# Minibinder design against ribonuclease E

The target is ribonuclease E from Cyanophyceae.

Target sequence: MDLPSGGYIIIEPTEALTVIDVNSGSFTRSATSRETVLWTNSEAATEIARQLRLRNIGGVIIVDFIDMDSRRDQLKLLEHFNKALKVDKARPQIAQLSELGLVELTRKRQGKTFMSCLGNPVPSAVV

Starting binder sequence: MNAQERISRLKELIENVTDDEDLIEFFIAAIEARRQVRRELRKGLISKEYYEAMKKELAEIVEELDKIFSGKFDEDELRLIIRYLLSIINA

Predicted structure:
Amino acid sequence: MDLPSGGYIIIEPTEALTVIDVNSGSFTRSATSRETVLWTNSEAATEIARQLRLRNIGGVIIVDFIDMDSRRDQLKLLEHFNKALKVDKARPQIAQLSELGLVELTRKRQGKTFMSCLGNPVPSAVV
Amino acid sequence: MNAQERISRLKELIENVTDDEDLIEFFIAAIEARRQVRRELRKGLISKEYYEAMKKELAEIVEELDKIFSGKFDEDELRLIIRYLLSIINA
């Protein structure tokens, strides 16, 4: 998933968790500048919130944002991410913002029972 | 916590990985340890040699997940997690 400023995100689901990896692009104005990192992470937060809804990602989600040294910037990012998540019917909740800026959140599964009821049993029958 | 303390914590956590919550806790702690090691190098708090030694130690601890078999963890699942963690440690 490409971001407007040239960064990108990678979503890697596993059974225990989903990890989302945030990366700066190769042609950012400054991939190491504090302002550019906060901007890229903020764009990622908006797109992640959108992708959680579109893909109906539930359970434990770990967002591996680009590392930020400033706690103030980490809190700005958290505020932005909470705002982006607020419209989500599945009520995602940020469980932890670590001192190093790693974000753990949980999200209720929406429509999974619905999809099971729609008569798509082939995956279930094959397991 | 400094990088060495975080690595020591990972050694303790891996001894007790038995369910999904333990695995998630280990996963988060491993990423945090990697970030702390990089921060300490960037800030000049550790030498390049020490940084490389800590990266190697982190990778070795993560690879120990491969030795954990229980009815609670799928082997393919563990390999995905190990692959992700090694990719960020070695980056």

All structures and binding outcomes described here are computed, and none has been measured.

## 1. Glutamate 32 to aspartate

Mutating glutamate 32 to aspartate, in the binder's second helix, gives a variant that is expected to be a weaker binder than the starting sequence. Glu32 hydrogen-bonds to target Ser98 and rests against both Ser98 and Leu100. Aspartate keeps the hydrogen bond and the Leu100 contact but loses the packing against Ser98. Since the charge is unchanged, the shorter reach is the likely cost.

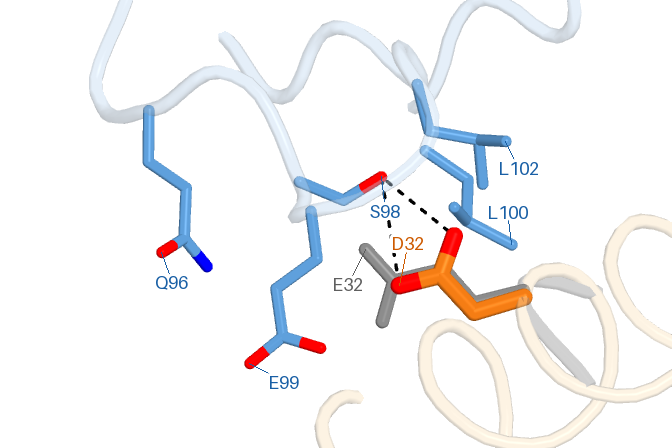
Binder Glu32 (gray) to aspartate (orange), with target residues including Ser98, Glu99 and Leu100 in blue. The close-ups each come from a single predicted structure, whose polar contacts are dashed; the text goes by what most predictions agree on, which may be fewer bonds.

## 2. Methionine 1 to proline

Changing methionine 1 to proline puts the binder behind in the prediction. This position lies in the loop at the start of the chain, where neither residue keeps a lasting contact with the target. Elsewhere, binder Arg42 gains a salt bridge to target Asp67, so the contacts do not explain the decline.

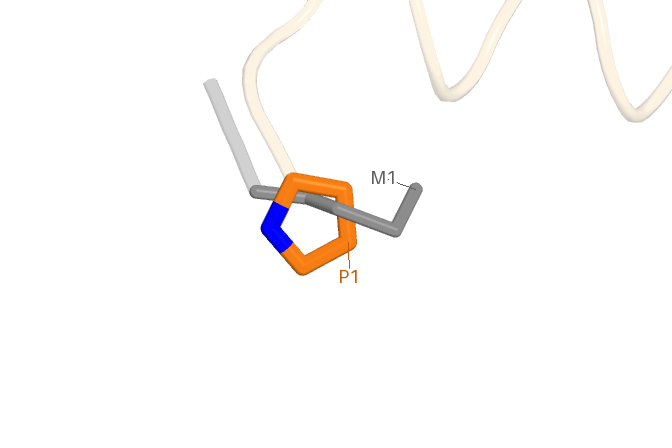
Binder Met1 to proline, with no target residue near enough to show.

## 3. Arginine 6 to leucine

With the mutation of arginine 6 to leucine in the binder's first helix, the modelled interface deteriorates sharply. Arg6 only grazes target Glu99 and Leu100, yet the leucine variant cannot be placed reliably on the target. A positive charge near the acidic Glu99 may matter more than such light contact suggests, or arginine may support the binder's own fold.

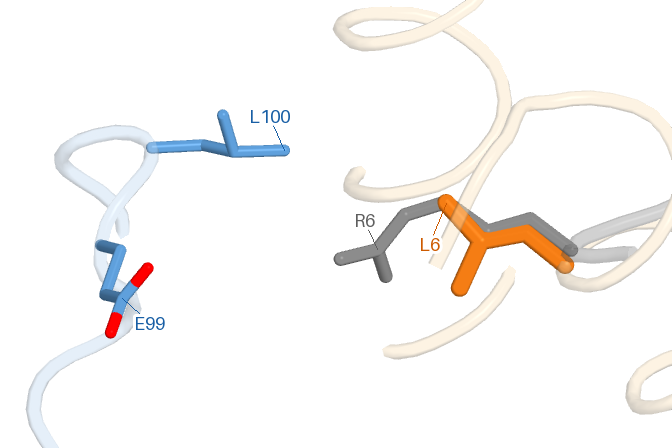
Binder Arg6 to leucine, near target Glu99 and Leu100.

## 4. Arginine 35 to glutamine

Mutating arginine 35 to glutamine, in the second helix, is expected to make a much weaker binder. Arg35 forms salt bridges with target Asp64 and Asp67 and hydrogen-bonds to the target backbone at Phe65 and Leu100. With glutamine, no dependable binding arrangement emerges. Glutamine can donate hydrogen bonds, but it probably lacks the charge and length to hold this network together.

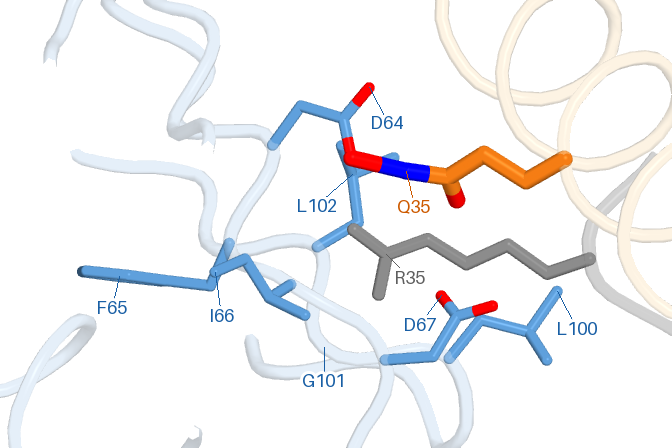
Binder Arg35 to glutamine, among target Asp64, Phe65, Asp67 and Leu100.

## 5. Lysine 43 to arginine

The change of lysine 43 to arginine, further along the binder's second helix, leaves the prediction about level. Lys43 has no persistent partner on the target, whereas arginine forms a salt bridge with target Asp69. Binder Arg42 also gains one with target Asp67. These ion pairs may add little because water competes for them, and the mutation is not kept.

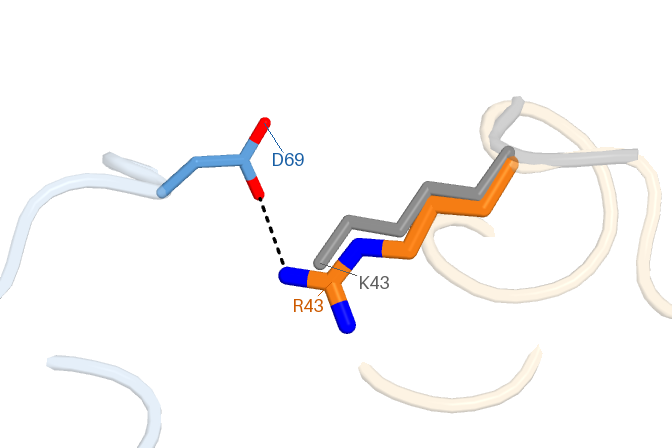
Binder Lys43 to arginine, beside target Asp69.

## 6. Arginine 35 to methionine

The variant that takes binder arginine 35 to methionine comes out far behind in the prediction. It has no well-defined position on the target. Methionine is long and flexible, but it cannot replace arginine's salt bridges to target Asp64 and Asp67 or its hydrogen bonds to the backbone. This suggests that filling the space is not enough here.

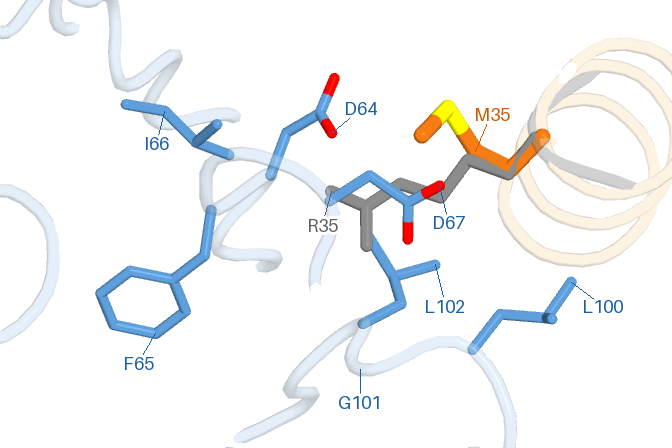
Binder Arg35 to methionine, overlaid on the parent's pose near target Asp64, Phe65, Asp67 and Leu100.

## 7. Arginine 6 to lysine

A weaker binder is expected from mutating arginine 6 to lysine. In this first-helix position, lysine still brushes target Leu100 but no longer reaches Glu99. The penalty is smaller than with leucine, which would fit a positive charge doing part of the work and arginine's longer, broader side chain doing the rest.

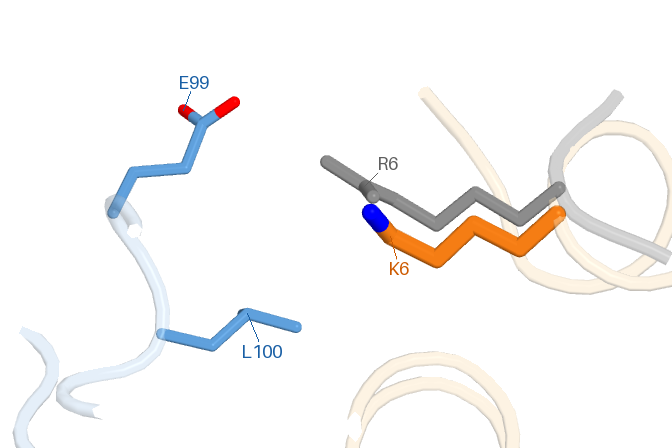
Binder Arg6 to lysine, with target Glu99 and Leu100.

## 8. Arginine 35 to tryptophan

On changing binder arginine 35 to tryptophan, the modelled interface deteriorates severely. The prediction again fails to settle on a complex. A rigid, neutral ring seems a poor match for target Asp64 and Asp67. Polar, flexible hydrophobic and aromatic replacements all fare badly, pointing to a need for arginine's charged, hydrogen-bonding guanidinium group.

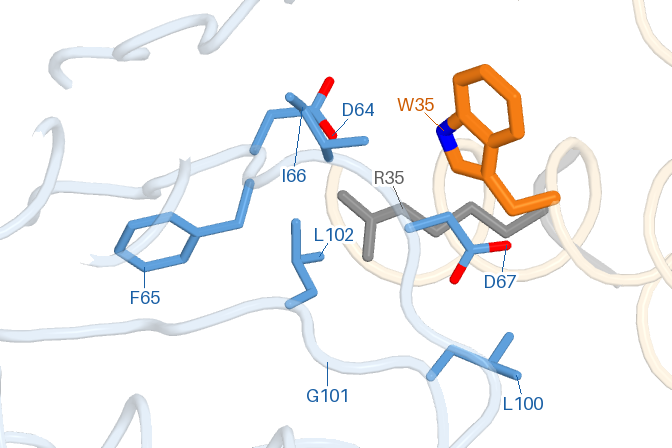
Binder Arg35 to tryptophan, overlaid on the parent's pose beside target Asp64, Asp67 and Leu102.

## 9. Methionine 54 to phenylalanine

Mutating methionine 54 to phenylalanine, in the third helix, is expected to make a much stronger binder. Neither residue is in steady contact with the target, and the interface changes occur elsewhere. Binder Arg42 gains a salt bridge to target Asp67, while binder Glu77 and Leu80 settle against target Leu17 and Glu12, respectively. Binder Asp20, Ile24 and Glu77 lose their respective packing against target Ala16, Leu17 and Thr14.

The aromatic ring may adjust or stabilize the way the binder's helices fit together, though the contacts do not establish this. The Arg42 bridge alone is an unlikely explanation, because it also appears in variants 2 and 5 without benefit. This variant becomes the parent sequence.

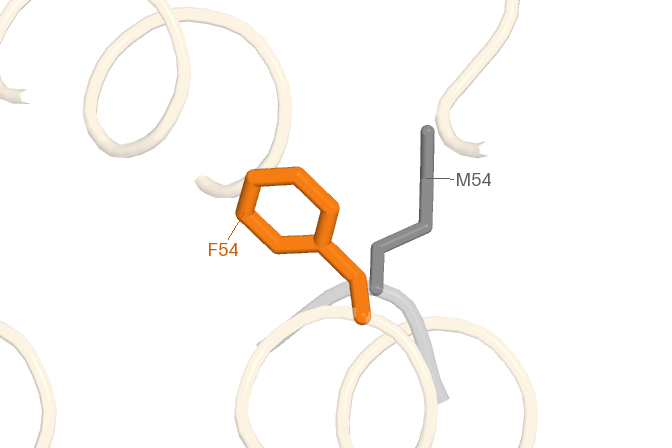
Binder Met54 to phenylalanine, with no target residue near enough to show.

## 10. Glutamate 32 to aspartate

Made in the parent sequence carrying Phe54, the mutation of glutamate 32 to aspartate again comes out behind in the prediction. Aspartate retains the hydrogen bond to target Ser98 and the packing against Ser98 and Leu100. However, it loses contact with target Leu102 and sits close to the negative charge of Glu99. Both backgrounds appear to favor glutamate's length, with charge repulsion a possible added cost here.

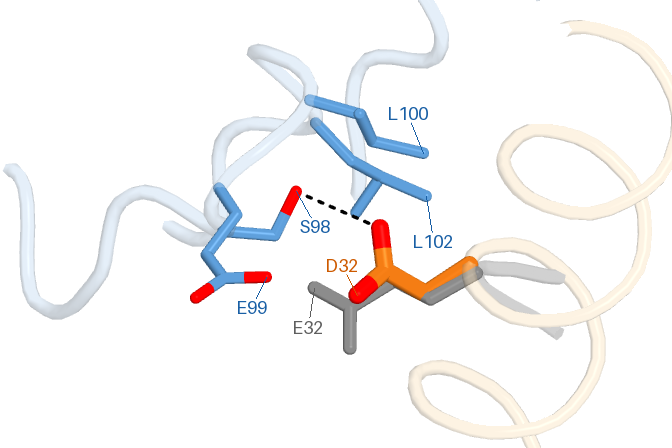
Binder Glu32 to aspartate, facing target Ser98, Glu99, Leu100 and Leu102.

## 11. Arginine 39 to glutamine

With arginine 39 changed to glutamine in the binder's second helix, the modelled interface deteriorates. Arg39 makes salt bridges to target Asp67 and Asp69, hydrogen-bonds to the backbone of Met68 and leans on Leu100. Glutamine offers only a hydrogen bond to Asp69, which probably makes up for just part of what the charged side chain supplies to this acidic loop.

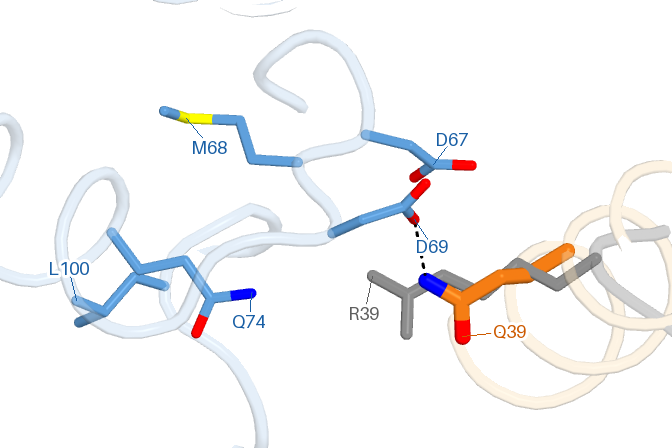
Binder Arg39 to glutamine, near target Asp67, Met68 and Asp69.

## 12. Arginine 83 to tyrosine

The variant with arginine 83 mutated to tyrosine, in the fourth helix, is expected to be a weaker binder. Arg83 forms a salt bridge with target Glu12, while tyrosine finds no regular partner. Binder Leu80 also loses touch with Glu12, and binder Ile28 with target Glu104. Gains elsewhere, including a hydrogen bond from binder Glu77 to target Thr14, apparently do not compensate.

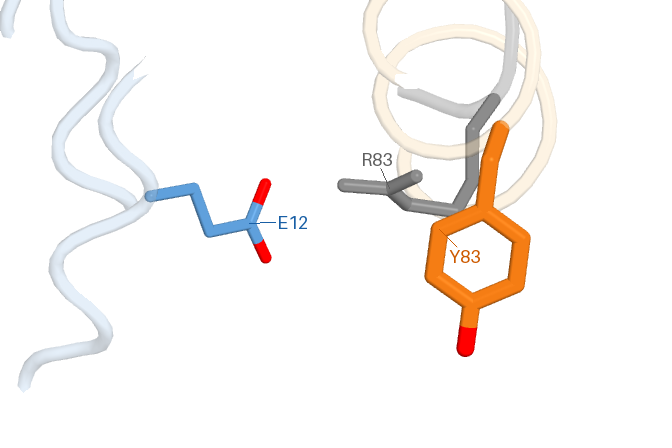
Binder Arg83 to tyrosine, beside target Glu12.

## 13. Phenylalanine 27 to arginine

Changing phenylalanine 27 to arginine, in the second helix, leaves the binder far behind in the prediction. Phe27 lies against Leu17, Val19 and Ile62, a hydrophobic patch on the target's strands. The arginine variant yields no trustworthy model of the complex, plausibly because it removes the ring's packing and asks a nonpolar surface to bury a charge.

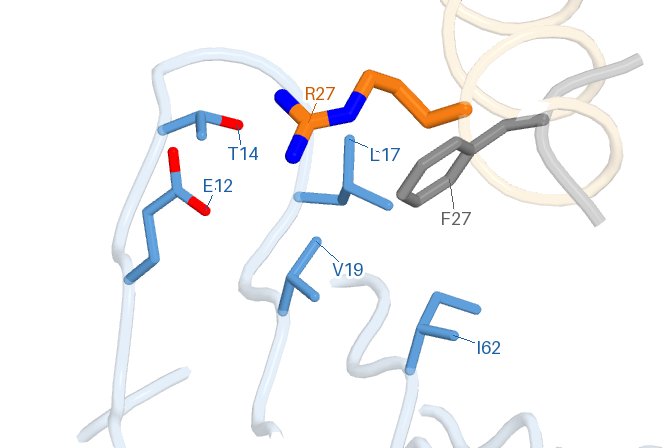
Binder Phe27 to arginine, with target Leu17, Val19 and Ile62.

## 14. Tyrosine 84 to threonine

Mutation of tyrosine 84 to threonine, in the binder's fourth helix, makes the modelled interface deteriorate greatly. Tyr84 contacts target Val19, Asp21 and Asp64 and hydrogen-bonds to the aspartates. Threonine touches target Glu12 and Val19 but makes none of those bonds, and binder Leu80 loses its own contacts with Glu12 and Val19. Threonine has a hydroxyl too, but presumably cannot deliver it as far as tyrosine's ring does.

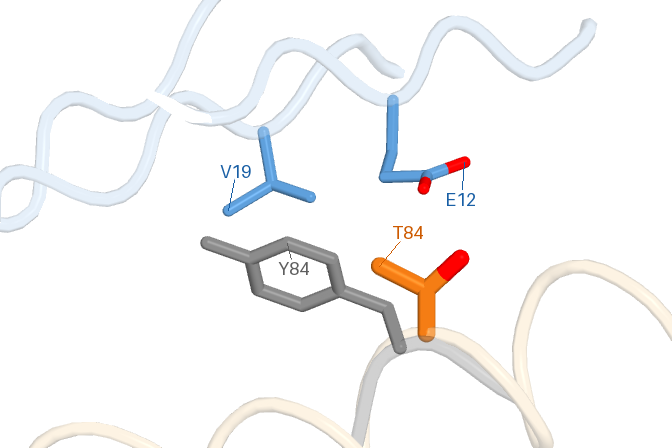
Binder Tyr84 to threonine, with the parent overlaid on the variant's pose near target Glu12 and Val19.

## 15. Lysine 43 to histidine

Mutating binder lysine 43 to histidine leaves expected binding essentially unchanged. Histidine adds a hydrogen bond to target Asp69 where lysine has no stable contact. As with arginine at this position, an extra polar contact brings no clear predicted advantage, and the parent sequence keeps Lys43.

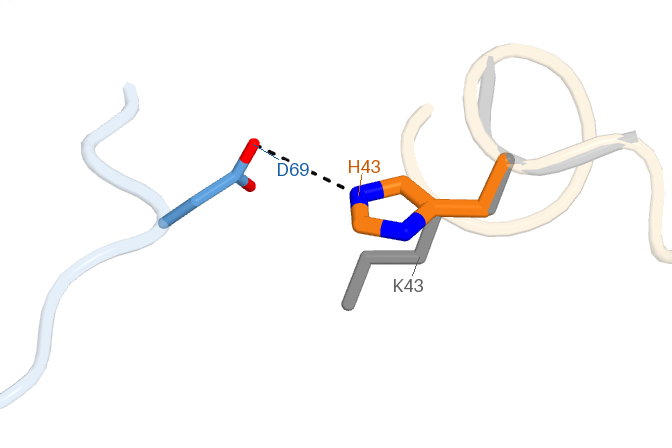
Binder Lys43 to histidine, with the parent overlaid on the variant's pose beside target Asp69.

## 16. Isoleucine 31 to tryptophan

The change of isoleucine 31 to tryptophan, in the second helix, is expected to give a far weaker binder. Ile31 sits against target Leu102, between binder Phe27 and Arg35 on the same helical face. With tryptophan, the binder finds no convincing placement. The large ring probably does not fit and may hold its neighbors away from their partners.

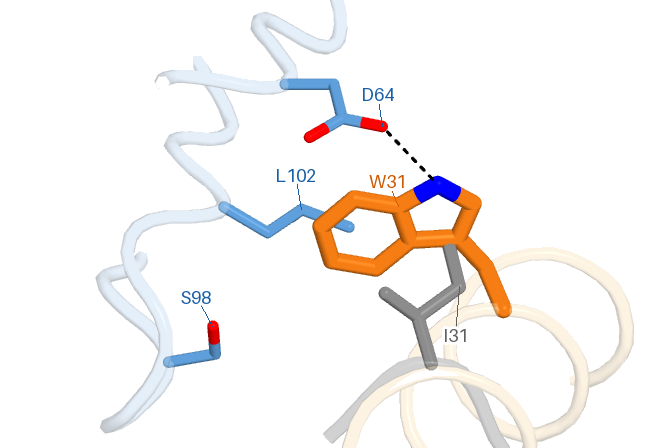
Binder Ile31 to tryptophan, near target Asp64, Ser98 and Leu102.

## 17. Leucine 80 to phenylalanine

With leucine 80 mutated to phenylalanine in the fourth helix, the binder comes out far behind in the prediction. Both side chains touch target Glu12, Thr14 and Val19, but their neighbors behave differently. Binder Ile81 loses contact with target Leu17, and binder Tyr84 loses its hydrogen bond to target Asp21 and its packing against Asp64. Despite some new packing elsewhere, the bulkier ring seems to disturb the seating of this helix.

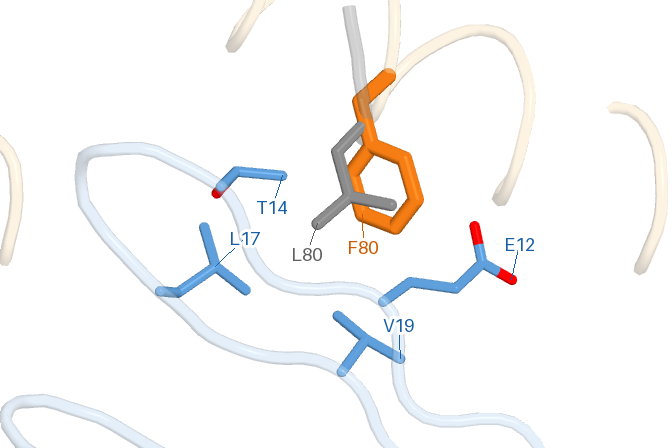
Binder Leu80 to phenylalanine, with target Glu12, Thr14, Leu17 and Val19.

## 18. Arginine 39 to tyrosine

When binder arginine 39 is mutated to tyrosine, the modelled interface deteriorates substantially. Tyrosine keeps the contact with target Leu100 but loses the salt bridges to Asp67 and Asp69 and the backbone hydrogen bond to Met68. Packing shifts too: binder Asp20 and Ile24 meet target Ala16, while binder Leu80 leaves target Glu12 and Val19. Tyrosine may cost more than glutamine because it retains no polar link to the acidic loop.

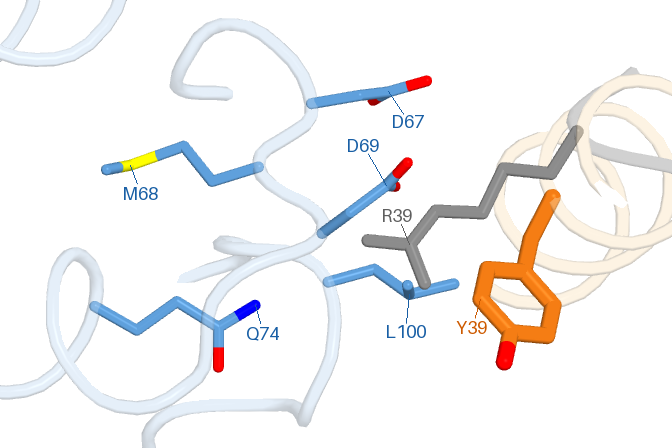
Binder Arg39 to tyrosine, near target Asp67, Met68, Asp69 and Leu100.

## 19. Isoleucine 31 to leucine

The variant that takes binder isoleucine 31 to leucine comes out ahead in the prediction. Leucine rests on target Leu102 just as isoleucine does. Around it, binder Glu32 gains packing against target Glu99 and binder Arg35 against target Gly101 and Leu102, while Arg35 and Arg39 give up packing against target Leu100. Leucine has the same size with different branching, so it may refine the fit in a space too tight for tryptophan. The mutation is kept.

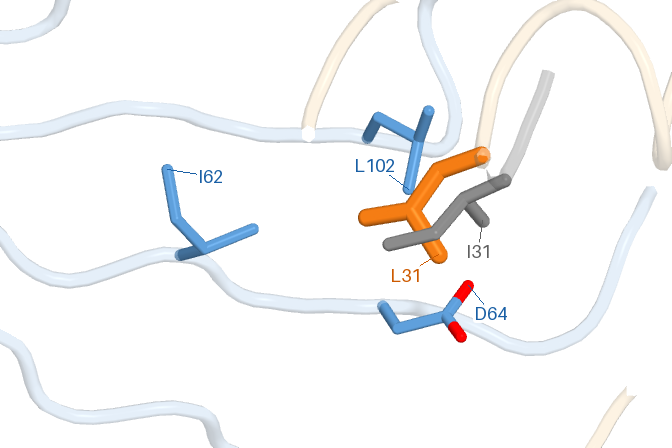
Binder Ile31 to leucine, beside target Ile62, Asp64 and Leu102.

## The resulting design

The best design combines methionine 54 to phenylalanine with isoleucine 31 to leucine. Its interface is predicted with confidence, and it is expected to be a much stronger binder than the starting sequence.

Final binder sequence: MNAQERISRLKELIENVTDDEDLIEFFIAALEARRQVRRELRKGLISKEYYEAFKKELAEIVEELDKIFSGKFDEDELRLIIRYLLSIINA

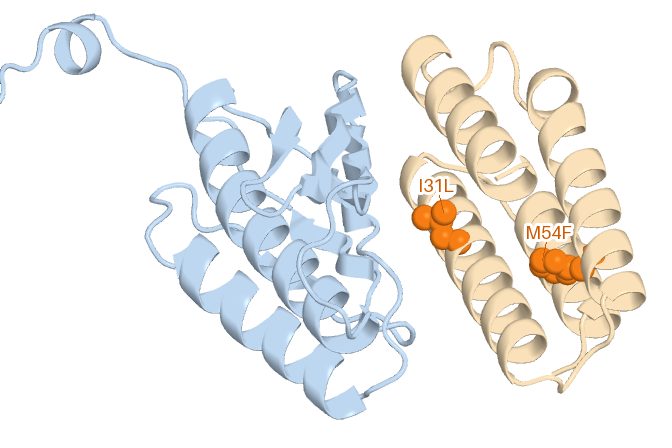
The final complex, with the target in pale blue, the binder in pale orange and the mutated side chains Leu31 and Phe54 as orange spheres.

## What this target wants from a binder

The predictions favor a binder whose second and fourth helices cover the target's hydrophobic strands with closely fitted side chains. Binder Phe27 lies over target Leu17, Val19 and Ile62, supported by binder Ile24, Ile28 and Ile81, which are not varied here. Leucine is the preferred residue among those tried at binder positions 31 and 80.

Around this patch, the predictions favor long polar side chains. Binder Arg35 and Arg39 engage the target's acidic stretch of Asp64, Asp67 and Asp69, and binder Arg83 pairs with target Glu12. Binder Tyr84 hydrogen-bonds to target Asp21 and Asp64, and binder Glu32 to target Ser98. Binder positions with little or no target contact also count, with phenylalanine strongly favored at 54, arginine preferred at 6 and methionine over proline at 1. Extra polar contacts from position 43 make little difference.

The predictions argue against replacing Arg35, Arg39 or Arg83 with neutral residues, shortening Glu32 or Tyr84, placing a charge at position 27, or crowding positions 31 and 80 with aromatic rings.